# Fitting a nanobody to the strands of a cupredoxin-like domain

An exposed β-strand poses a particular chemical problem. Its backbone offers hydrogen bonds, but a partner can reach them only if its side chains also fit the surrounding surface. On this target, an EfeO-type cupredoxin-like domain-containing protein from Baekduia, that surface mixes threonines and small hydrophobic residues with several arginines and an aspartate.

Target sequence: MIADAPQPVVAHAATATATATATATATTTAVGVGEREFAIAVYRPRVGVGTLRFSVRNLGEDDHDLVVRRAGRTVGTLDLVRPGATGVLRLTLRRPGRYQLVCTLADHEARGMHAILRVLARRRAGT

Starting nanobody (VHH): QVQLVETGGGLVQAGGSLRLSCAASGRIFRLLSIAWFRQAPGTEREFVALINNDGETKYADSVKGRFVISRDNDKNMAYLQMNSLKSEDTAIYYCGASRQLDPDVLLPPEEYDYWGQGTQVTVSS

Predicted complex (target, then binder):
């Protein structure tokens, strides 16, 4: 936890300063995800629409991936994360609803490696 | 981990056609959305077309009906067929790739994960 910490603050601060209109890319919501045999834990299971940064830690002993789906369609994919490693997936999600997070390697999904992320509409757009 | 190389640019008369190719290295091409952007001198990089991993496409209004994007995952290739070219299509064309697969989400250029070096398309009158 030394000097090499990610520097996301510069990007989102600069974007927020440059844009007067609301843009989903100006603010990024972090979502922690843990993977192990045979479960996926979503540490922030409810988020608003917008840009999400998934931090996916492989806490198990097998390789895992992460596929994000809505209504049966894949909306983003993080390729293989080795045991003990962390992968990052940034996705902008425009539609509220239930998103499925799965590991598609081998038989892992069938054995339990799936979870739900609920994406909520913005509270109110100011009508 | 992905390198992109555009080819197929050149000089063409108005009304003509060109086909651009985007060759990708790496094993994850099939997991990416591929997009073409273009930039004329003095302008911002402008969205042209995209194709996601499932073959769904989106086009800028200025090119609909004239341009067709496609991909071949077995060859790690994406293509932009440009027909009925106009002088306004003159630009450097860039191939970009992203892990965002929802075609209804148009990412700004800075959110793309990988870029090629570009290929010049010049449409003469």
């Amino acid at each position: 936890m030394i000097a090499d910490a990610p520097q996301p603050v510069v990007a989102h601060a600069a974007t927020a300063t440059a844009t007067a209109t609301a843009t989903a890319t100006a603010t990024t919501t972090a979502v922690g995800v843990g993977e192990r045999e045979f479960a996926i834990a979503v540490y922030r299971p409810r988020v608003g629409v917008g840009t999400l940064r998934f931090s996916v830690r492989n806490l198990g002993e097998d390789d895992h991936d992460l596929v994000v789906r809505r209504a049966g369609r894949t909306v983003g994919t993080l390729d293989l994360v080795r045991p003990g490693a962390t992968g990052v997936l940034r996705l902008t999600l425009r539609r509220p609803g239930r998103y499925q997070l799965v590991c598609t390697l081998a038989d892992h999904e069938a054995r339990g490696m799936h979870a739900i992320l609920r994406v909520l509409a913005r509270r109110r757009a100011g009508t | 981990q992905v390198q992109l190389v555009e080819t197929g640019g050149g000089l063409v008369q108005a009304g003509g056609s060109l086909r651009l190719s985007c060759a990708a290295s790496g094993r994850i091409f099939r997991l990416l959305s591929i997009a073409w952007f273009r930039q004329a001198p003095g302008t911002e990089r402008e969205f042209v077309a995209l194709i996601n991993n499932d073959g769904e496409t989106k086009y800028a209004d200025s090119v609909k009906g004239r341009f067709v994007i496609s991909r071949d995952n077995d060859k790690n290739m994406a293509y932009l067929q440009m027909n009925s070219l106009k002088s306004e299509d003159t630009a450097i064309y860039y191939c970009g790739a992203s892990r965002q697969l929802d075609p209804d989400v148009l990412l700004p250029p800075e959110e793309y994960d990988y870029w090629g070096q570009g290929t010049q398309v010049t449409v003469s009158s």

All structures here are computer models, and all effects on binding are predicted from them rather than measured. Numbering runs sequentially along each chain, not by an antibody scheme.

The nanobody begins with its third binding loop, CDR3, lying across target residues 74–79 and 89–95, while CDR1 touches the target's Thr77 and Asp79 and CDR2 reaches its Arg73. Every mutation is in the nanobody. Each mutant is compared with the parent sequence, meaning the best design up to that point.

## Glu56 to Asp and Asp102 to Asn

Glu56 in CDR2 forms a salt bridge with target Arg73, and Asp102 in CDR3 rests against target Val75. The mutant ranks far worse and is discarded. It has no reliable docked structure, so the cause is uncertain, though a shorter acid may struggle to reach the arginine.

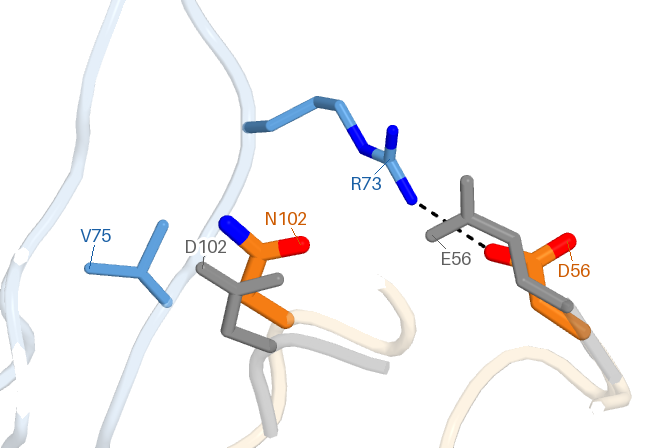
Asp102 to Asn and Glu56 to Asp near target Arg73 and Val75, with old side chains gray, new ones orange and target residues blue. These views use one predicted model apiece and draw its polar contacts as dashes; the discussion ignores those that don't recur across predictions.

## Leu31 to Thr and Glu111 to Gln

Leu31 in CDR1 packs against target Thr77, while Glu111 in CDR3 pairs with target Arg90. Predicted affinity is higher, and this mutant becomes the parent sequence.

Thr31 only grazes Thr77, and Gln111 lies against Arg90 without a salt bridge. The binder's Arg99 loses its hydrogen bond to the Thr77 backbone, and its Asp102 leaves Val75. These losses do not explain the gain.

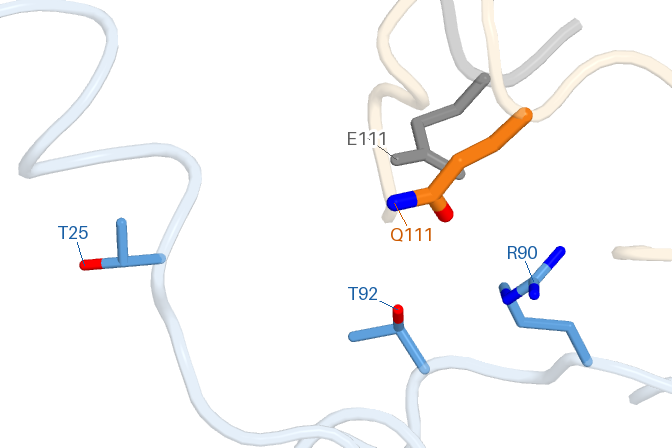
Glu111 to Gln, with target Thr25, Arg90 and Thr92.

## Arg99 to Asn and Val105 to Ile

In CDR3, Arg99 forms a salt bridge with target Asp79 and packs against Thr77, Leu78 and Leu89. Val105 sits on target Thr92 and Arg94. The mutant is predicted to bind more weakly and is not kept.

The binder shifts, with Asn99 hydrogen-bonding to Thr77 and Ile105 keeping the valine's partners. The new bonds may not make up for the lost salt bridge and Leu78 contact.

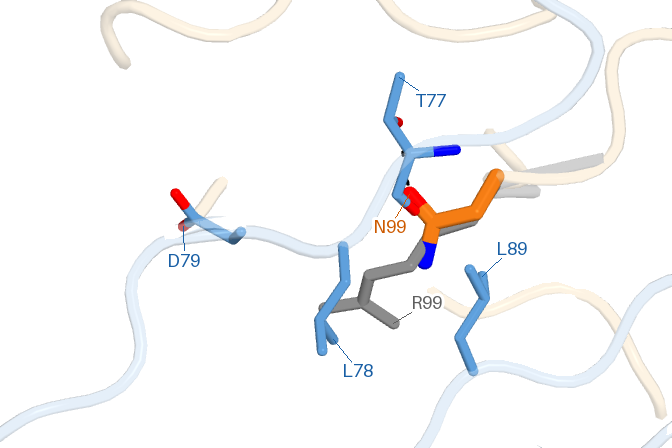
Arg99 to Asn, with target Thr77, Leu78, Asp79 and Leu89.

## Thr31 to Leu and Asp113 to Gln

Thr31 lightly touches target Thr77, and Asp113 in CDR3 has no consistent target partner. Predicted affinity is much lower, so the parent sequence stands. The complex cannot be modelled with confidence, and the old contacts offer little explanation.

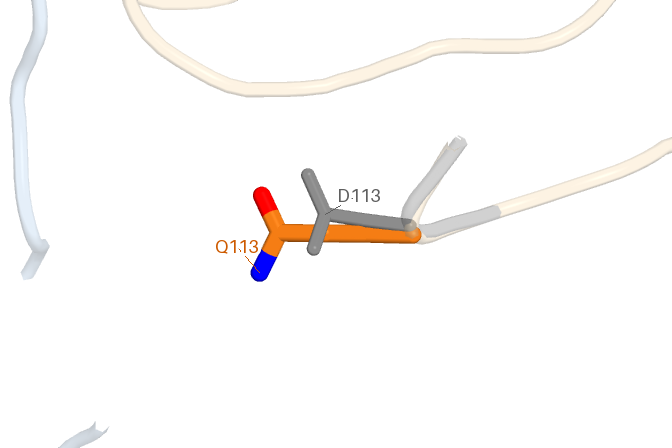
Asp113 to Gln, overlaid on the parent's pose, with no target residue near enough to draw.

## Arg99 to Gln and Asp113 to Gln

This pair replaces the arginine that bridges to target Asp79 and the aspartate that lacks a steady contact. The mutant ranks far worse, has no dependable pose and is dropped. Glutamine cannot preserve the salt bridge, but Gln113 is also shared with the previous mutant, hinting that Asp113 may support the loop's shape.

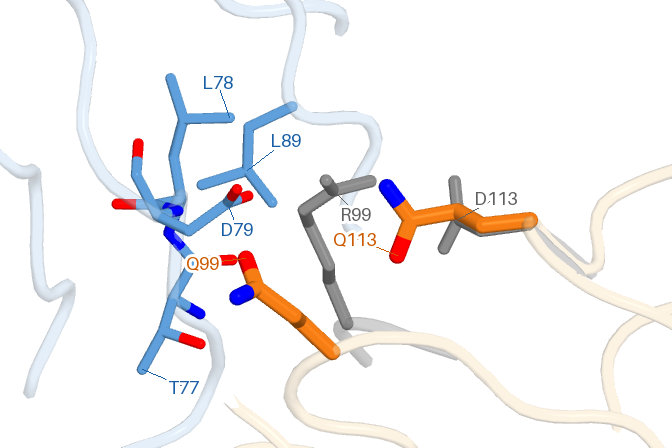
Arg99 to Gln and Asp113 to Gln, overlaid on the parent's pose, with target Thr77, Leu78, Asp79 and Leu89.

## Gln100 to Asn and Leu101 to Ser

Gln100 packs against target Leu91 and hydrogen-bonds to the Thr92 backbone. Its CDR3 neighbor Leu101 covers target Thr74, Val75 and Gly76 and makes a backbone-to-backbone hydrogen bond with Val75. The mutant is predicted to bind much more weakly and is set aside.

Asn100 keeps the glutamine's contacts, but Ser101 retains only the backbone bond. The binder's salt bridges also rearrange: Arg27 and Asp54 gain target Asp79 and Arg73, respectively, while Arg99 and Asp102 lose Asp79 and Arg95. Serine is probably too small to cover the strand.

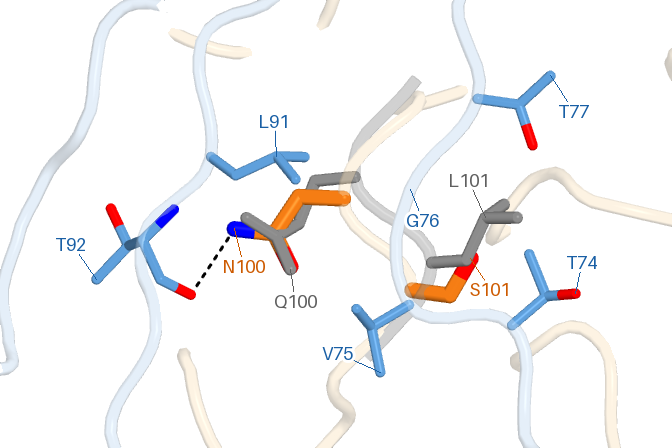
Leu101 to Ser and Gln100 to Asn, with target residues 74–77, Leu91 and Thr92.

## Arg99 to Leu and Gln111 to Glu

Arg99 contributes packing and its ion pair with target Asp79, while Gln111 leans on target Arg90. Predicted affinity is far lower, and neither mutation is retained. No trustworthy pose emerges. Glu111 was accommodated in the starting design, which makes Leu99 the likelier cause.

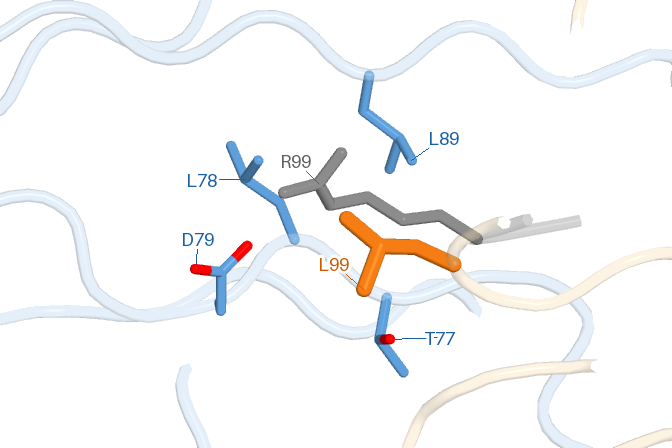
Arg99 to Leu, overlaid on the parent's pose, with target Thr77, Leu78, Asp79 and Leu89.

## Leu101 to Ile and Gln111 to Tyr

Leu101 lies over target residues 74–76, and Gln111 contacts target Arg90. This mutant ranks far worse and is discarded, with its placement unresolved. Isoleucine branches next to the backbone and may fit the strand poorly, although the bulky tyrosine could also be responsible.

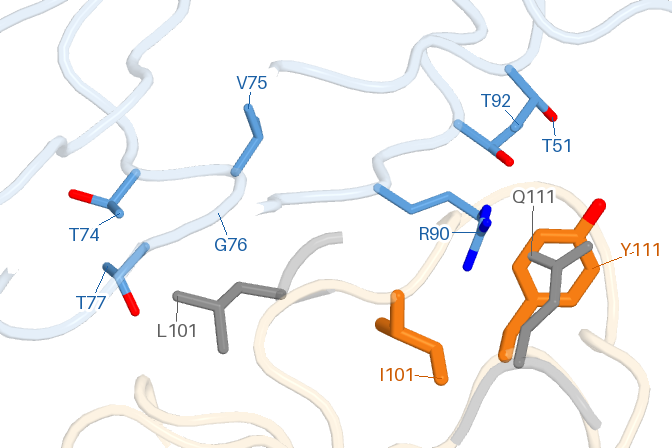
Leu101 to Ile and Gln111 to Tyr, overlaid on the parent's pose, with target Thr51, residues 74–77, Arg90 and Thr92.

## Gln100 to Thr and Leu101 to Ile

These neighbors link CDR3 to the target backbone at Thr92 and Val75, respectively. Binding is predicted to be much weaker, and the parent sequence is unchanged. There is no reliable structure to inspect, but adjacent β-branched residues could restrict the loop where it meets both strands.

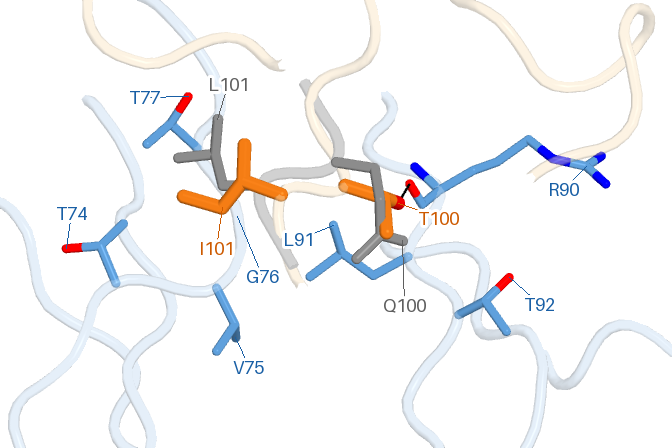
Leu101 to Ile and Gln100 to Thr, with target residues 74–77 and 90–92.

## Leu101 to Ile and Asp102 to Trp

Leu101 packs along the target's Val75 strand, and Asp102 forms a salt bridge with target Arg95. The mutant ranks far worse and is not kept. Its pose is uncertain, as with both earlier Ile101 mutants. That pattern points toward isoleucine, though tryptophan also removes a complementary charge.

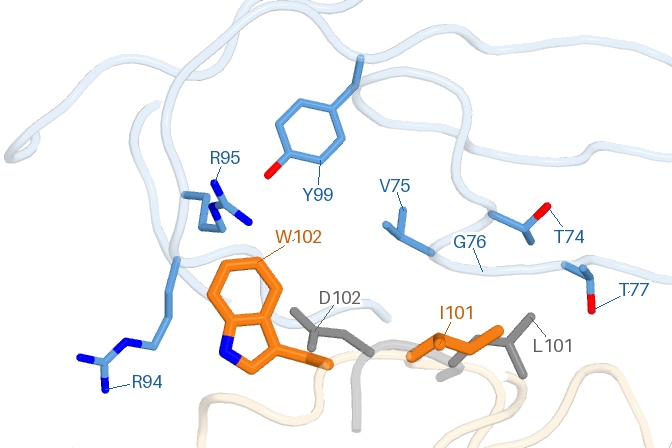
Leu101 to Ile and Asp102 to Trp, with target residues 74–77, Arg94, Arg95 and Tyr99.

## Leu101 to His and Gln111 to Asp

Leu101 covers target Thr74 through Gly76, while Gln111 rests on target Arg90. Predicted affinity is about the same, so the parent sequence stays.

In a shifted pose, His101 keeps the leucine's contacts and adds packing and a hydrogen bond with Thr77. Asp111 forms a salt bridge with Arg90. Histidine's flat, polar ring appears to suit this threonine-lined strand, but the two mutations could both be neutral or could offset each other.

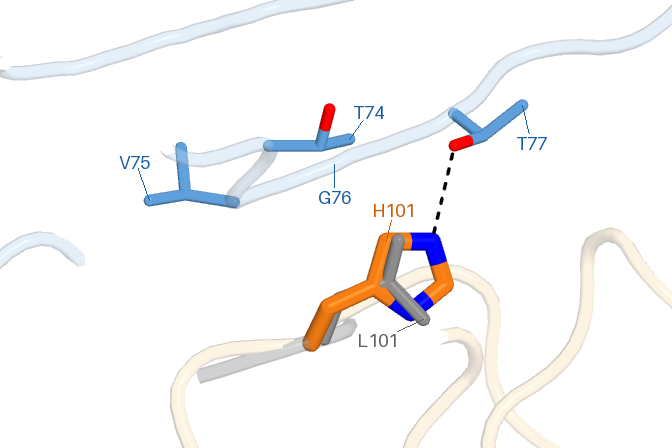
Leu101 to His, with target Thr74, Val75, Gly76 and Thr77.

## Leu101 to Pro and Val105 to Ile

Leu101 pairs its backbone with target Val75, and Val105 packs against target Thr92 and Arg94. The mutant is predicted to bind far more weakly and is dropped. No convincing pose is found. Proline lacks a backbone NH and constrains the chain, so it plausibly disrupts the strand pairing.

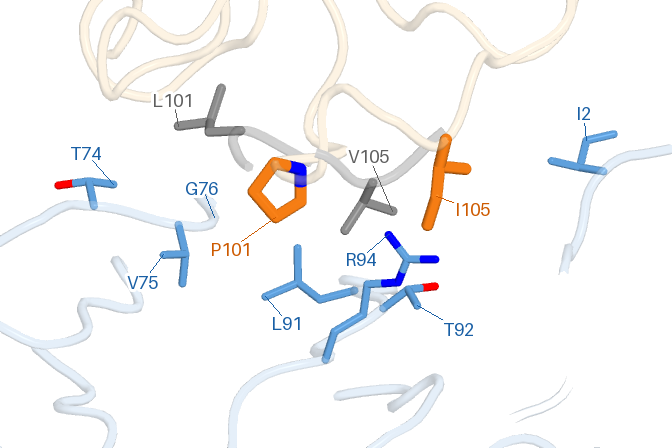
Leu101 to Pro and Val105 to Ile, with target Ile2, residues 74–76, Leu91, Thr92 and Arg94.

## Ile28 to Val and Leu107 to Ala

Ile28 in CDR1 packs against target Asp79, and Leu107 in CDR3 brushes target Thr92. Predicted affinity is lower, and both mutations are left behind.

Val28 still reaches Asp79, but Ala107 makes no steady contact. The binder moves, separating its Asp102 from target Arg95 and its Gln111 from target Arg90. Bulk at position 107 may help position the loop.

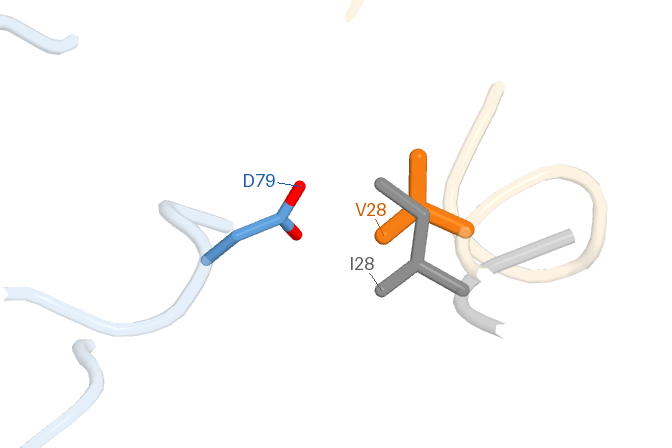
Ile28 to Val, with target Asp79.

## Leu101 to Phe and Asp102 to Asn

Leu101 sits on target residues 74–76, and Asp102 pairs with target Arg95. The mutant ranks far worse, cannot be placed reliably and is discarded. Phenylalanine is larger than histidine and lacks its hydrogen-bonding nitrogens, while asparagine gives up the salt bridge. Either could matter.

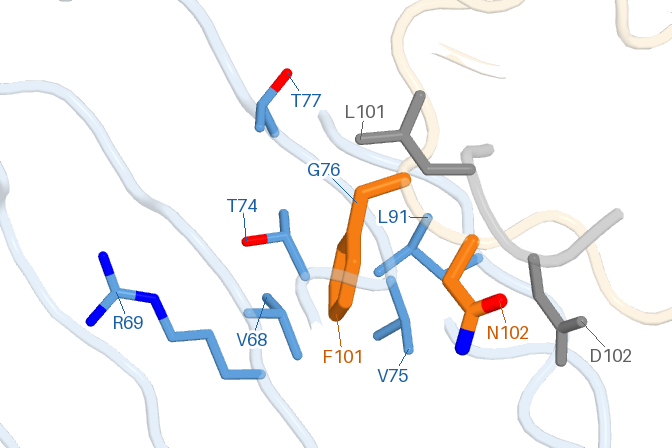
Leu101 to Phe and Asp102 to Asn, overlaid on the parent's pose, with target Val68, Arg69, residues 74–77 and Leu91.

## Glu56 to Arg and Leu101 to Val

Glu56 balances the charge of target Arg73, while Leu101 spans target Thr74 to Gly76. Predicted affinity is much lower, so the parent sequence remains.

The pose shifts and Arg56 lies near Arg73, bringing like charges together. Val101 keeps the backbone bond but no longer covers Gly76, and the binder's Gln111 loses target Arg90. Repulsion and reduced packing probably both contribute.

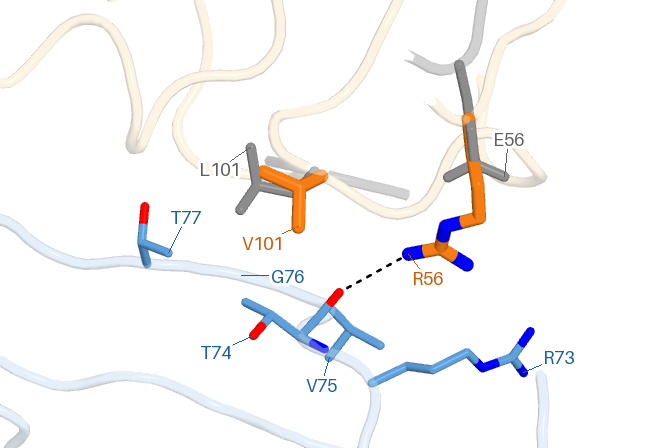
Leu101 to Val and Glu56 to Arg, with target Arg73 and residues 74–77.

## Asn52 to Phe and Val105 to Leu

Asn52 in CDR2 makes only glancing contact with target Arg73, and Val105 lies against target Thr92 and Arg94. The mutant is predicted to bind much more weakly and is not retained. Both side chains grow, so crowding is possible, but there is no dependable pose to confirm it.

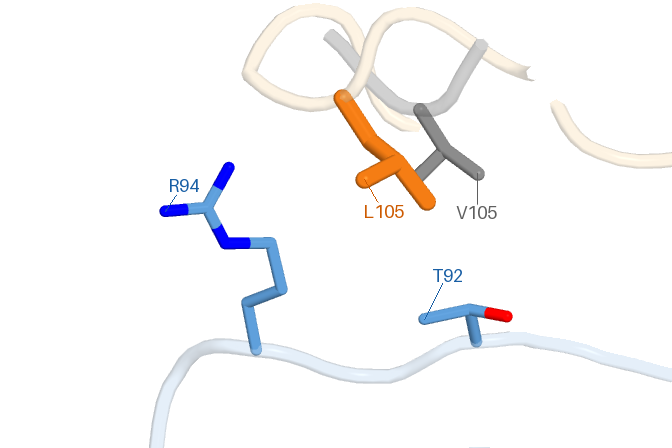
Val105 to Leu, with target Thr92 and Arg94.

## Thr31 to Leu and Leu107 to Ile

Thr31 and Leu107 lie at the margins of the interface, just touching target Thr77 and Thr92, respectively. The mutant ranks better and becomes the parent sequence.

The restored Leu31 skims target Thr77 and Asp79, and Ile107 still only brushes Thr92. As the pose adjusts, the binder's Gln111 gains a hydrogen bond to Thr92 and its Asp102 packs against target Val75. The benefit therefore seems indirect. Leu31 is evidently tolerated, adding to the suspicion that Gln113 caused the earlier loss when the two were paired.

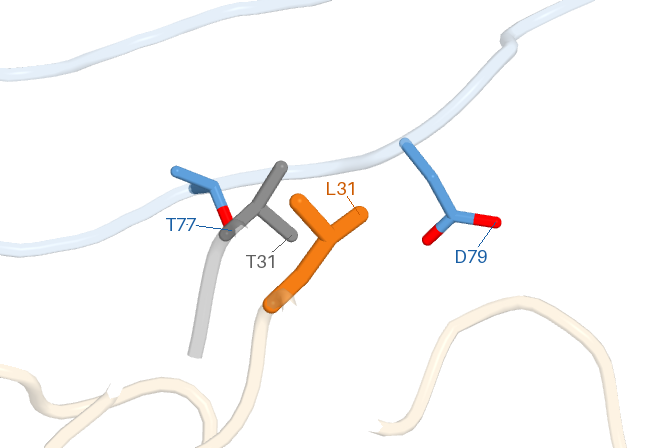
Thr31 to Leu, with target Thr77 and Asp79.

## Arg99 to Phe and Leu101 to His

In this parent sequence, Arg99 bridges to target Asp79, hydrogen-bonds to the Thr77 backbone and packs against Leu89. Leu101 contacts target Val75 and Gly76 and keeps its backbone bond to Val75. The mutant is predicted to bind more tightly, and both mutations are carried forward.

The binder shifts again. Phe99 packs against Thr77 and pairs with its backbone, while His101 covers Thr74 through Thr77, keeps the Val75 bond and hydrogen-bonds to Thr77. In CDR1, Arg27 takes over the salt bridge with Asp79, and Leu31 packs against Asp79 and bonds to Thr77 through its backbone. The binder's Asp102 leaves Val75. Broader strand coverage with Asp79 still paired may explain the gain, though neither mutation can be credited alone.

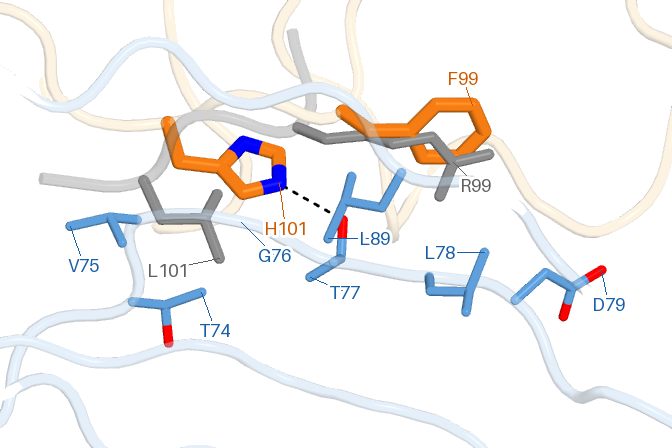
Leu101 to His and Arg99 to Phe, with target residues 74–79 and Leu89.

## The resulting design

The last mutant is the best overall. It ranks far better than the starting nanobody, and its interface is modelled with confidence. The net mutations are Arg99 to Phe, Leu101 to His, Leu107 to Ile and Glu111 to Gln.

Final sequence: QVQLVETGGGLVQAGGSLRLSCAASGRIFRLLSIAWFRQAPGTEREFVALINNDGETKYADSVKGRFVISRDNDKNMAYLQMNSLKSEDTAIYYCGASFQHDPDVLIPPEQYDYWGQGTQVTVSS

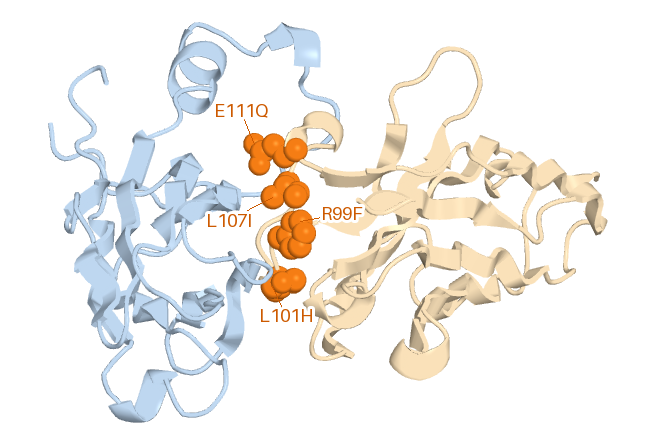
The final complex, with the target pale blue, the binder pale orange and side chains that differ from the start shown as orange spheres.

## What this target wants

The predictions favor a CDR3 that bonds to the target backbone at Val75 and Thr77 through positions 101 and 99, and at Arg90 and Thr92 through Gln100. Position 101 is best served by histidine or leucine, which cover the strand. Position 99 accommodates arginine, or phenylalanine when accompanied by His101, with the binder's Arg27 then pairing with target Asp79.

Around this core, the models favor acids facing arginines: Glu56 for target Arg73, and Asp102 and Asp104 for target Arg95. Target Arg90 appears not to need an acid, since neutral Gln111 serves well and can bond to Thr92. Medium-sized aliphatic side chains complete the fit, with Ile28 and Leu31 by target Asp79, and Val105 and Ile107 by target Thr92.

Because the mutations come in pairs, the warnings are inferences. The predictions argue against serine, proline, phenylalanine or β-branched residues at 101, a positive charge at 56, and removal of the acids at 102 or 113. They also discourage asparagine, glutamine or leucine at 99, enlarging Val105, and trimming position 107 to alanine.